Mutating a minibinder against a Sphingomonas DUF2336 protein

The target was a DUF2336 domain-containing protein from Sphingomonas.

Target sequence: MDDTNGHEAGQDDTALRRARVQHLLQEAQSLLIEAGARSASVYLERAMACIDVDVADDPTQIAVAAAIMPGESALRRAMGGALTIVGTLLARNDIVALDEFGRLLALFGDVSAVEDPAMGSIIDGWSATIRHAAGEVERPMNA

Starting minibinder: MREKLEKLAKIAKKYNIMPETYVLLGIILIIMSALREYAKRKGDGGKLYKKAKKIAKKIMKENLMEDAFEEAKELIFN

Here is the predicted structure of the unmutated complex.
């Protein structure tokens, strides 16, 4: 007797809701095609494809989303680089240590993650880049 | 500072600002905070802080966020 399937269901509640929306949209698309409204059915098909990308657990769908928005990864990296340059200039002028600037960004990432985990992850990546740049190997403090 | 940054997130929701703009606001406020602390340590009258504040205000005005920026300043630097 097998009653244990789907026990990641709490994490799948959003996916379940989106699958139900997708089903309703498929029914609406069929009605539009039957009515001869081909232009409207094309827009609806595009909307359904966007839903699939948004809920992608599939690496292929993630790659498609990246291809549709080329440069978001590059922009993210460019922001990290720019912040590192700014932090380095601040540290060189004795305004704030580069490591401390990185820690402030990590705190900002932690707070942001409460409301938006993806935003928090991006900010944490910038913080890690800066702290890596700050990390010349130093002698450990003797205990 | 954590509590102040948590209030910033609530300000972002209040003004319905874009995620990118929220991040810009947070970064600017962190830099301004560092410049304010620097001015206190050096006693130089806060010239860098004042210039950064003027630049930040222009940036926020261009992004239609002047009200959110002023509210964030009150909560963080008050």
């Amino acid at each position: 007797m097998d009653d244990t399937n789907g026990h990641e269901a709490g994490q799948d509640d959003t996916a379940l809701r989106r699958a139900r929306v997708q089903h309703l949209l498929q029914e609406a698309q069929s009605l539009l095609i039957e009515a001869g409204a081909r232009s409207a059915s094309v827009y609806l098909e595009r909307a359904m494809a966007c839903i699939d990308v948004d809920v992608a657990d599939d690496p292929t769908q993630i790659a498609v989303a990246a291809a549709i928005m080329p440069g978001e990864s590059a922009l993210r990296r460019a922001m990290g680089g720019a912040l590192t340059i700014v932090g380095t200039l601040l540290a060189r002028n004795d305004i704030v240590a580069l490591d401390e600037f990185g820690r402030l960004l990590a705190l900002f990432g932690d707070v942001s993650a409460v409301e938006d985990p993806a935003m928090g992850s991006i900010i944490d990546g910038w913080s890690a880049t800066i702290r890596h740049a700050a990390g010349e190997v130093e002698r450990p403090m003797n205990a | 500072m954590r509590e102040k940054l948590e209030k910033l997130a609530k300000i972002a929701k209040k003004y319905n600002i874009m995620p990118e703009t929220y991040v810009l606001l947070g970064i600017i406020l962190i830099i301004m905070s560092a410049l304010r602390e620097y001015a206190k340590r050096k006693g130089d009258g806060g010239k860098l802080y004042k210039k950064a504040k003027k630049i930040a205000k222009k940036i926020m005005k261009e992004n239609l966020m002047e009200d959110a920026f002023e509210e964030a300043k009150e909560l963080i630097f008050n």

All structures here were predicted, and the binding outcomes were computed from their interfaces, not measured.

1. The first mutant was M1L+R2V+Y38F. In the starting binder, M1 and R2 both rested on target L107, while Y38 on helix 2 lay against D94 and I95 in a target loop. It ranked far worse than the start, which remained the running best. No reliable bound structure emerged. The short, branched valine may have failed to reach L107 as arginine's long stem did, but the three mutations could not be separated.

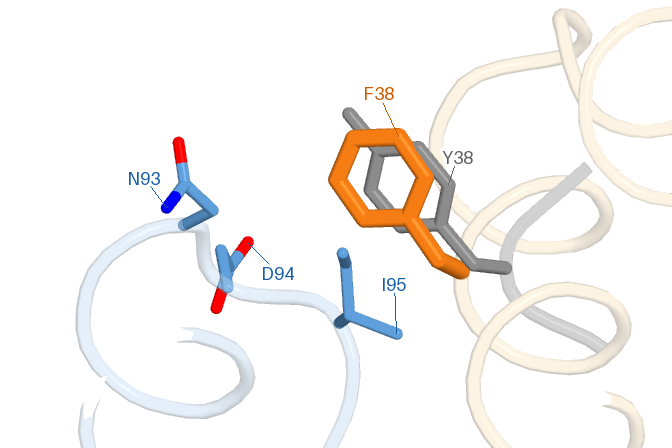
Y38F overlaid on the earlier pose near target N93, D94 and I95, with the old side chain gray, the new one orange and target residues blue. Dashes in these pictures mark polar contacts in a single prediction; the text follows the consensus of the predictions, so the two can differ.

2. Y15H changed a helix 1 tyrosine that had no consistent contact with the target. This mutant ranked far better and became the running best, so H15 was carried forward. The histidine made no regular contact either, although binder M1 now also touched target L104. That hardly explains so large a gain. An indirect effect on how helix 1 sat against the rest of the binder is one possibility.

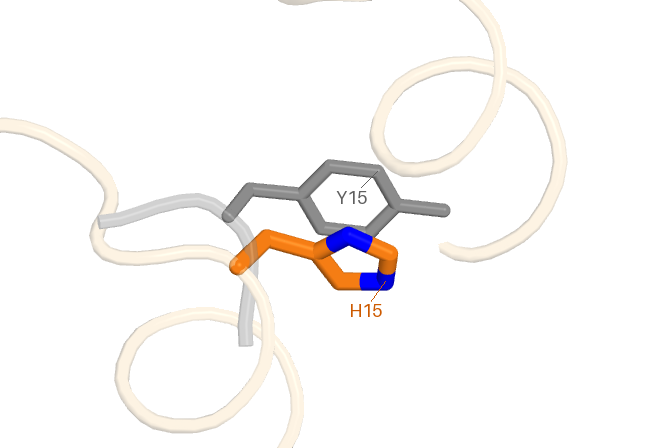
Y15H, with no target residue near enough to be drawn.

3. Y22M replaced a helix 2 tyrosine that packed against target F108, S112 and M119 and hydrogen-bonded to S112. The result ranked far worse than the running best, and the binder could not be placed with confidence. Methionine is hydrophobic but has neither a flat ring nor a hydroxyl, so it probably could not reproduce tyrosine's combination of rigid packing and a polar anchor.

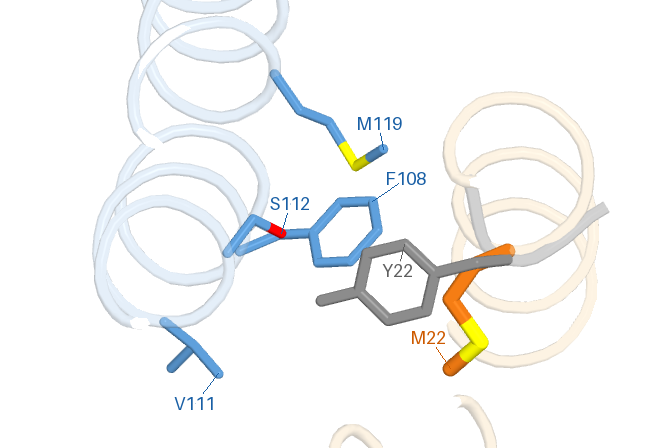
Y22M overlaid on the earlier pose, with target F108, V111, S112 and M119.

4. Next came E6M+L35W+R41L. Binder E6 had touched target V111, L35 had touched target I95, and R41 had held target D94 through a salt bridge and a hydrogen bond to its backbone. The combination ranked far worse, with no dependable pose. Leucine cannot make arginine's polar interactions, and tryptophan may have crowded the target loop, though the change at position 6 could also have been responsible.

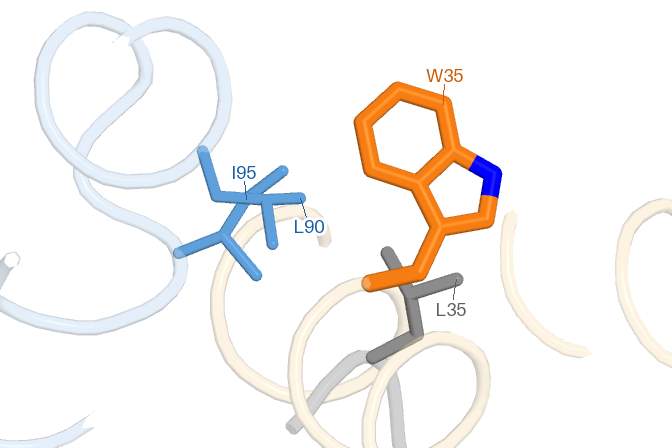
L35W superimposed on the earlier pose, beside target L90 and I95.

5. Y22I returned to the tyrosine that sat on target F108, S112 and M119. It ranked far below the running best, and its binding mode was left unresolved. Isoleucine branches close to the backbone, has less reach than tyrosine and offers S112 no side-chain hydrogen bond. Together with Y22M, this suggested that hydrophobicity alone was not enough at this position.

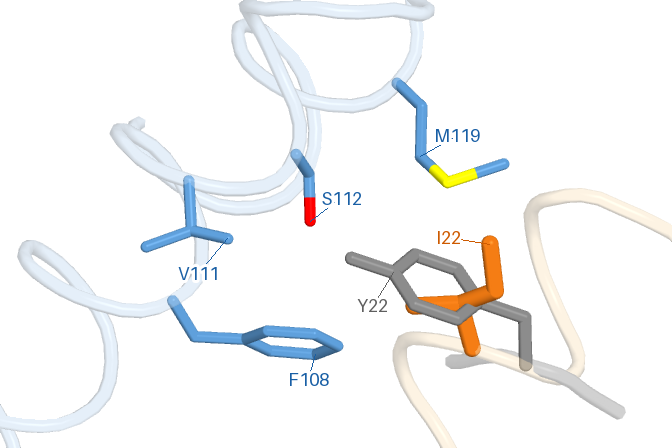
Y22I superimposed on the earlier pose, among target F108, V111, S112 and M119.

6. V23I+I31M+Y38I altered three sites along helix 2. V23 had packed against target M119 and W126, I31 had only grazed target V86, L90 and F101, and Y38 had covered target D94 and I95. The mutant ranked far worse and gave no trustworthy complex. All three replacements were hydrophobic, so shape may have been the problem, for example an extra methyl group crowding W126, but no single cause was isolated.

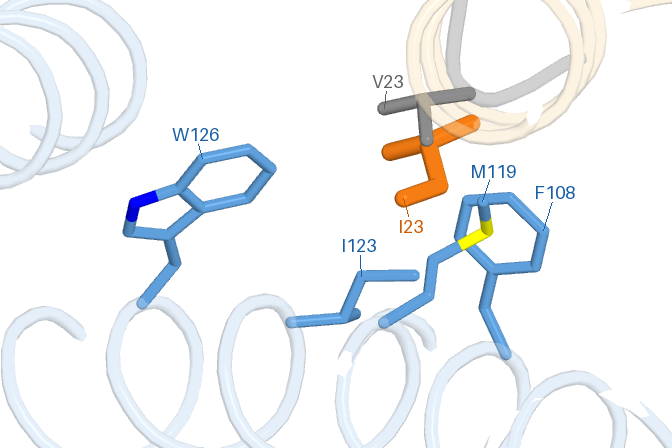
V23I laid over the earlier pose, with target F108, M119, I123 and W126.

7. In R36K+Y38R+K61R, only Y38 had been a regular part of the interface, against target D94 and I95; R36 on helix 2 and K61 on helix 3 had not. The ranking was about the same, and the mutations were not kept. R38 still packed on D94 and I95 and added a hydrogen bond to the backbone of target N93. Binder K42 formed a salt bridge with target D94, and binder I31 and A34 picked up target L90 and I95 respectively, while M1 lost target L104. Arginine's long stem apparently could stand in for the ring, but the added contacts brought no net benefit.

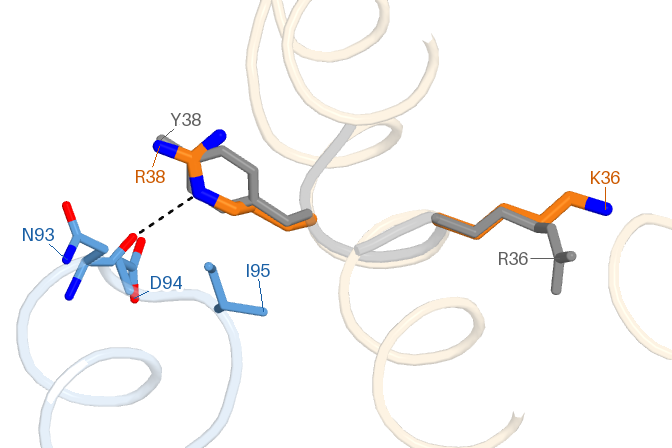
Y38R and R36K, shown with target N93, D94 and I95.

8. E6I put a hydrophobic residue in place of the helix 1 glutamate that leaned on target V111. It ranked far worse. I6 still packed against V111, so the contacts did not account for the drop. Glutamate can touch a hydrophobic neighbor with its methylenes while keeping its charge in water, and it suits a helix better than isoleucine does. Either property might have mattered.

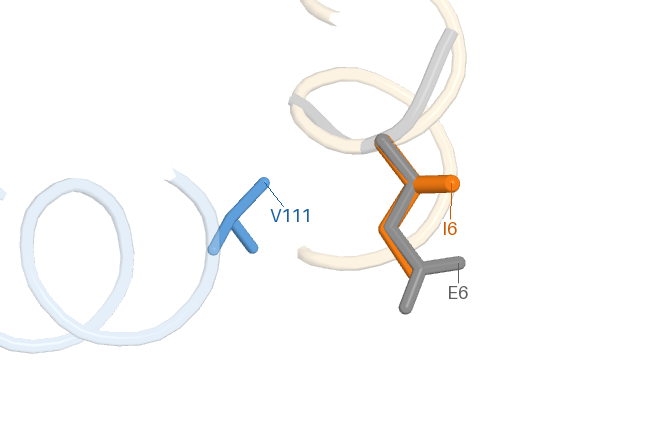
E6I beside target V111, with the old binder laid onto the new pose.

9. R2K+A34S+L35I made three conservative swaps at residues that had touched target L107, V96 and I95, respectively. Together they ranked far worse, and the prediction did not settle on a convincing pose. Serine may have brought an unsatisfied hydroxyl up against nonpolar V96, or lysine may have packed less well than arginine. Neither idea was tested alone.

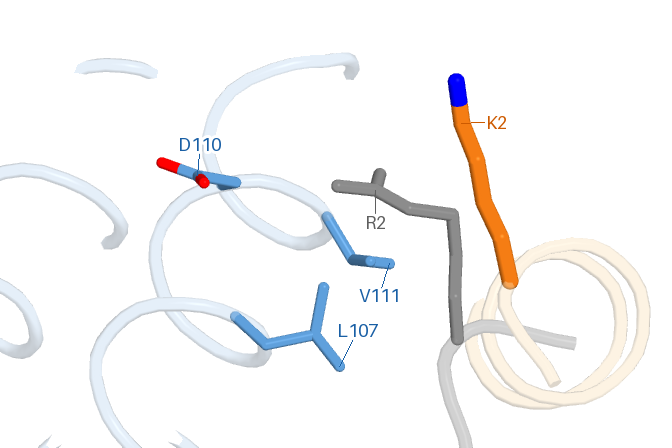
R2K overlaid on the earlier pose, near target L107, D110 and V111.

10. Y22F+L35Q+R41V changed the tyrosine hydrogen-bonded to target S112, the leucine on target I95 and the arginine paired with target D94. This mutant ranked far worse than the running best, leaving no reliable interface to inspect. Phenylalanine kept the ring without the hydroxyl, glutamine made a hydrophobic contact site polar, and valine gave up arginine's reach and charge. Any of these could have contributed.

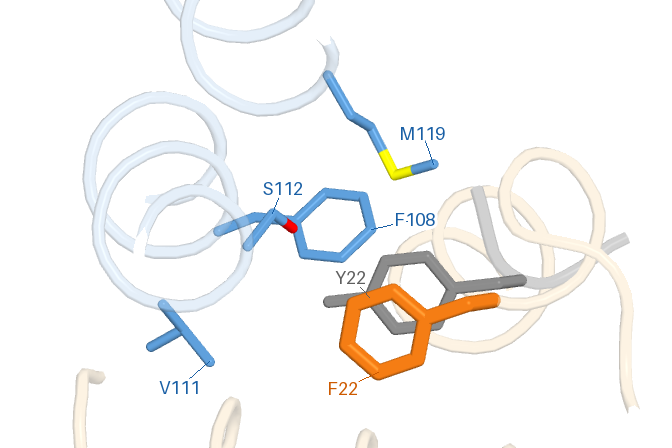
Y22F laid over the earlier pose, with target F108, V111, S112 and M119.

11. M18P+E20Q+I55V involved the loop before helix 2, the start of that helix and helix 3. None of the old residues had held a steady contact with the target. The mutant ranked better and became the running best, carrying all three mutations forward alongside Y15H. The new residues had no steady contacts either, so the gain was presumably indirect. Proline might have stiffened the loop next to binder P19, which touched target M119, and glutamine removed a negative charge from a binder facing an acidic target. The credit belonged to the set as a whole.

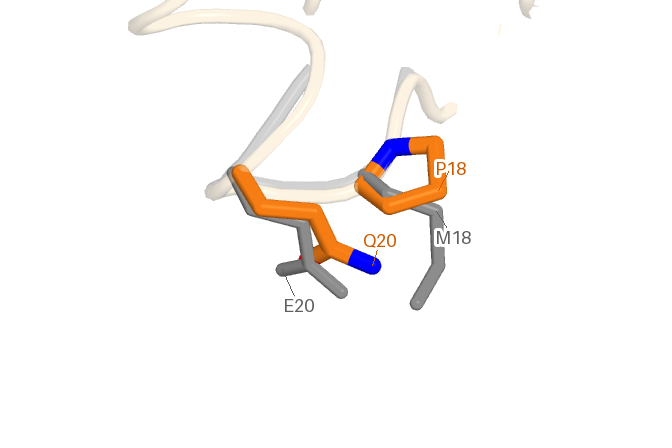
E20Q and M18P, with no target residue close enough to appear.

12. L5H replaced a helix 1 leucine nestled against target L107, F108 and V111. Compared with the new running best it ranked far worse, and no confident placement was found. Those target residues form a hydrophobic patch on one face of a helix. Burying a polar imidazole there probably cost hydration without supplying a hydrogen-bond partner in return.

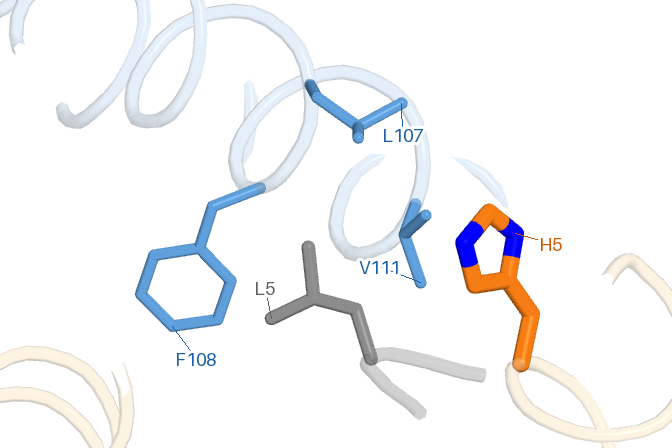
L5H superimposed on the earlier pose, against target L107, F108 and V111.

13. Y22F+Y38M+R41Y touched both ends of helix 2. Y22 had occupied the site around target S112, Y38 had rested on target D94 and I95, and R41 had hydrogen-bonded to the D94 backbone. The outcome was a far worse ranking and an uncertain pose. Both mutants containing Y22F had now fared badly, consistent with a role for the hydroxyl. Both had also lost R41, however, which was an equally plausible explanation.

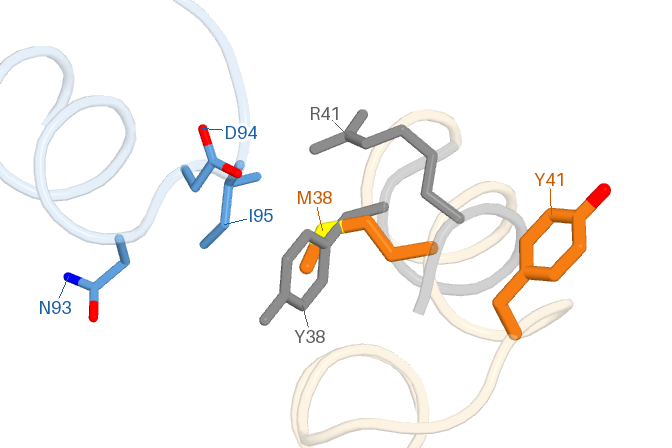
Y38M and R41Y overlaid on the earlier pose, near target N93, D94 and I95.

14. L35I+E37K+Y38W clustered on helix 2, where L35 had packed on target I95, Y38 had packed on target D94 and I95, and E37 had lacked a regular partner. It ranked about level with the running best and was not adopted. I35 only brushed I95, while W38 kept I95 but no longer packed on D94. This region seemed to tolerate some reshaping. The result also made L35I a less likely sole culprit in mutant 9, although the backgrounds differed.

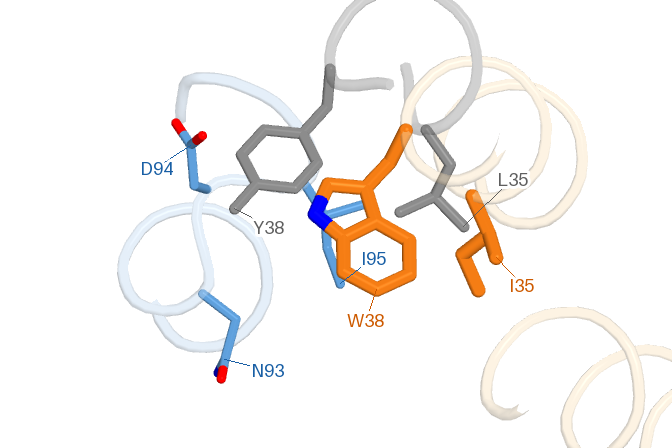
Y38W and L35I, shown with target N93, D94 and I95.

15. I27T changed the isoleucine in the middle of helix 2 that contacted target L83. It ranked worse, though the drop was not a large one. T27 still touched L83. Threonine keeps the branched shape but is smaller and more polar, so it likely preserved the geometry while burying less hydrophobic surface.

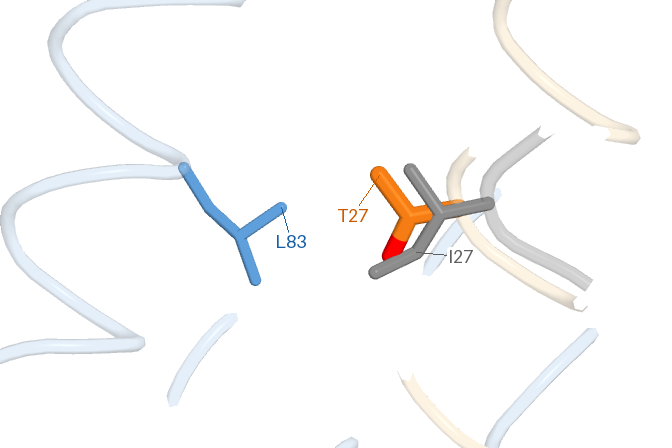
I27T next to target L83.

16. M1W+Y22K+Y38H replaced the methionine on target L107, the tyrosine on target F108, S112 and M119, and the tyrosine on target D94 and I95. The mutant ranked far worse. W1 packed on target L104 instead, and H38 kept I95 while hydrogen-bonding to the D94 backbone. K22 merely skimmed F108 and S112, without the hydrogen bond or the M119 contact. Elsewhere, binder V23 gained target I123, I31 gained target F101 and R41 bonded to the target I95 backbone, while I30 lost target L105. Given the single mutants at position 22, losing that tyrosine was the likeliest cause, though it was not isolated here.

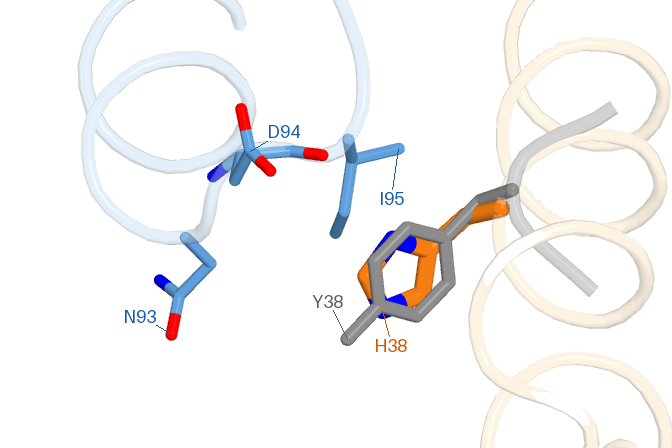
Y38H beside target N93, D94 and I95.

17. K13E+V23S+I31E altered the lysine salt-bridged to target E115, the valine on target M119 and W126, and the isoleucine lightly touching target V86, L90 and F101. It ranked far worse, with no credible bound arrangement. Each mutation had a plausible cost: E13 would face a like charge, S23 would offer less hydrophobic surface, and E31 would put a carboxylate near nonpolar side chains.

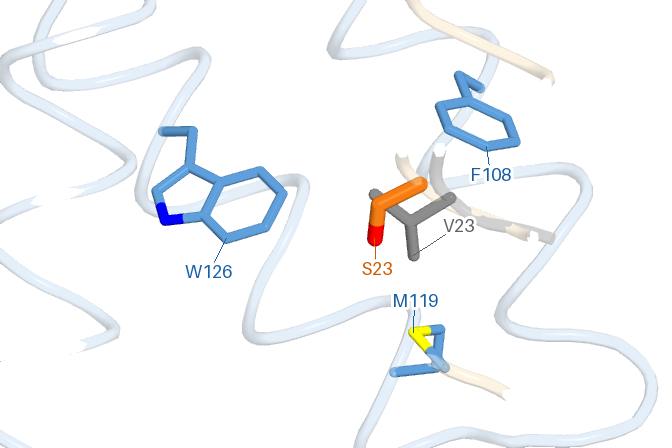
V23S laid over the earlier pose, with target F108, M119 and W126.

The best design overall was mutant 11, which carried Y15H+M18P+E20Q+I55V. It ranked far better than the start and had a confidently predicted interface.

Final sequence: MREKLEKLAKIAKKHNIPPQTYVLLGIILIIMSALREYAKRKGDGGKLYKKAKKVAKKIMKENLMEDAFEEAKELIFN

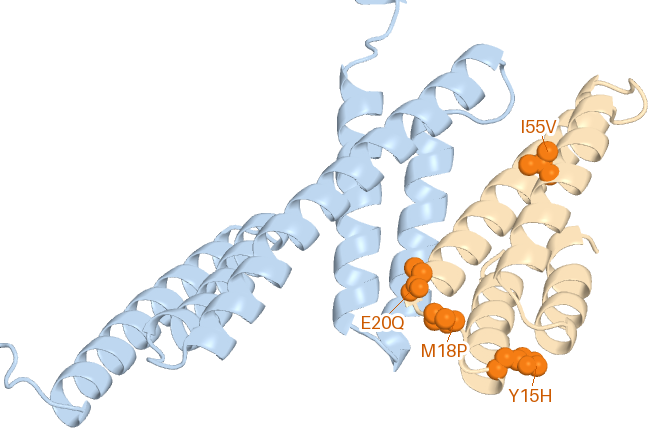
The whole final complex, with the target pale blue, the binder pale orange and the side chains that differ from the start as orange spheres.

The predictions favored keeping the original contact face on helices 1 and 2 and adjusting residues outside it, since none of the retained mutations steadily touched the target. Single mutants gave the clearest guidance. Binder position 22 favored tyrosine, packed on target F108 and M119 and hydrogen-bonded to S112, over methionine or isoleucine. Position 5 favored leucine over histidine against target L107, F108 and V111, and position 27 favored isoleucine over threonine against target L83. Position 6 favored glutamate over isoleucine, despite its hydrophobic neighbor.

The rest of the modelled interface paired binder M1 and R2 with target L107, P19 with target M119, V23 with target M119 and W126, and I30 with target F101, L104 and L105. Binder K13 supplied a positive charge for target E115. At the target loop, nonpolar binder A34 and L35 met V96 and I95, and binder R41 hydrogen-bonded to the D94 backbone. These positions were changed only in combination or not at all, so keeping them is a cautious default. Position 38 showed some latitude, accepting arginine or tryptophan in mutants that ranked about the same.

The predictions argued against replacing Y22, putting polar side chains on the target's hydrophobic patches, and assuming that a more hydrophobic residue or an extra contact would improve predicted binding.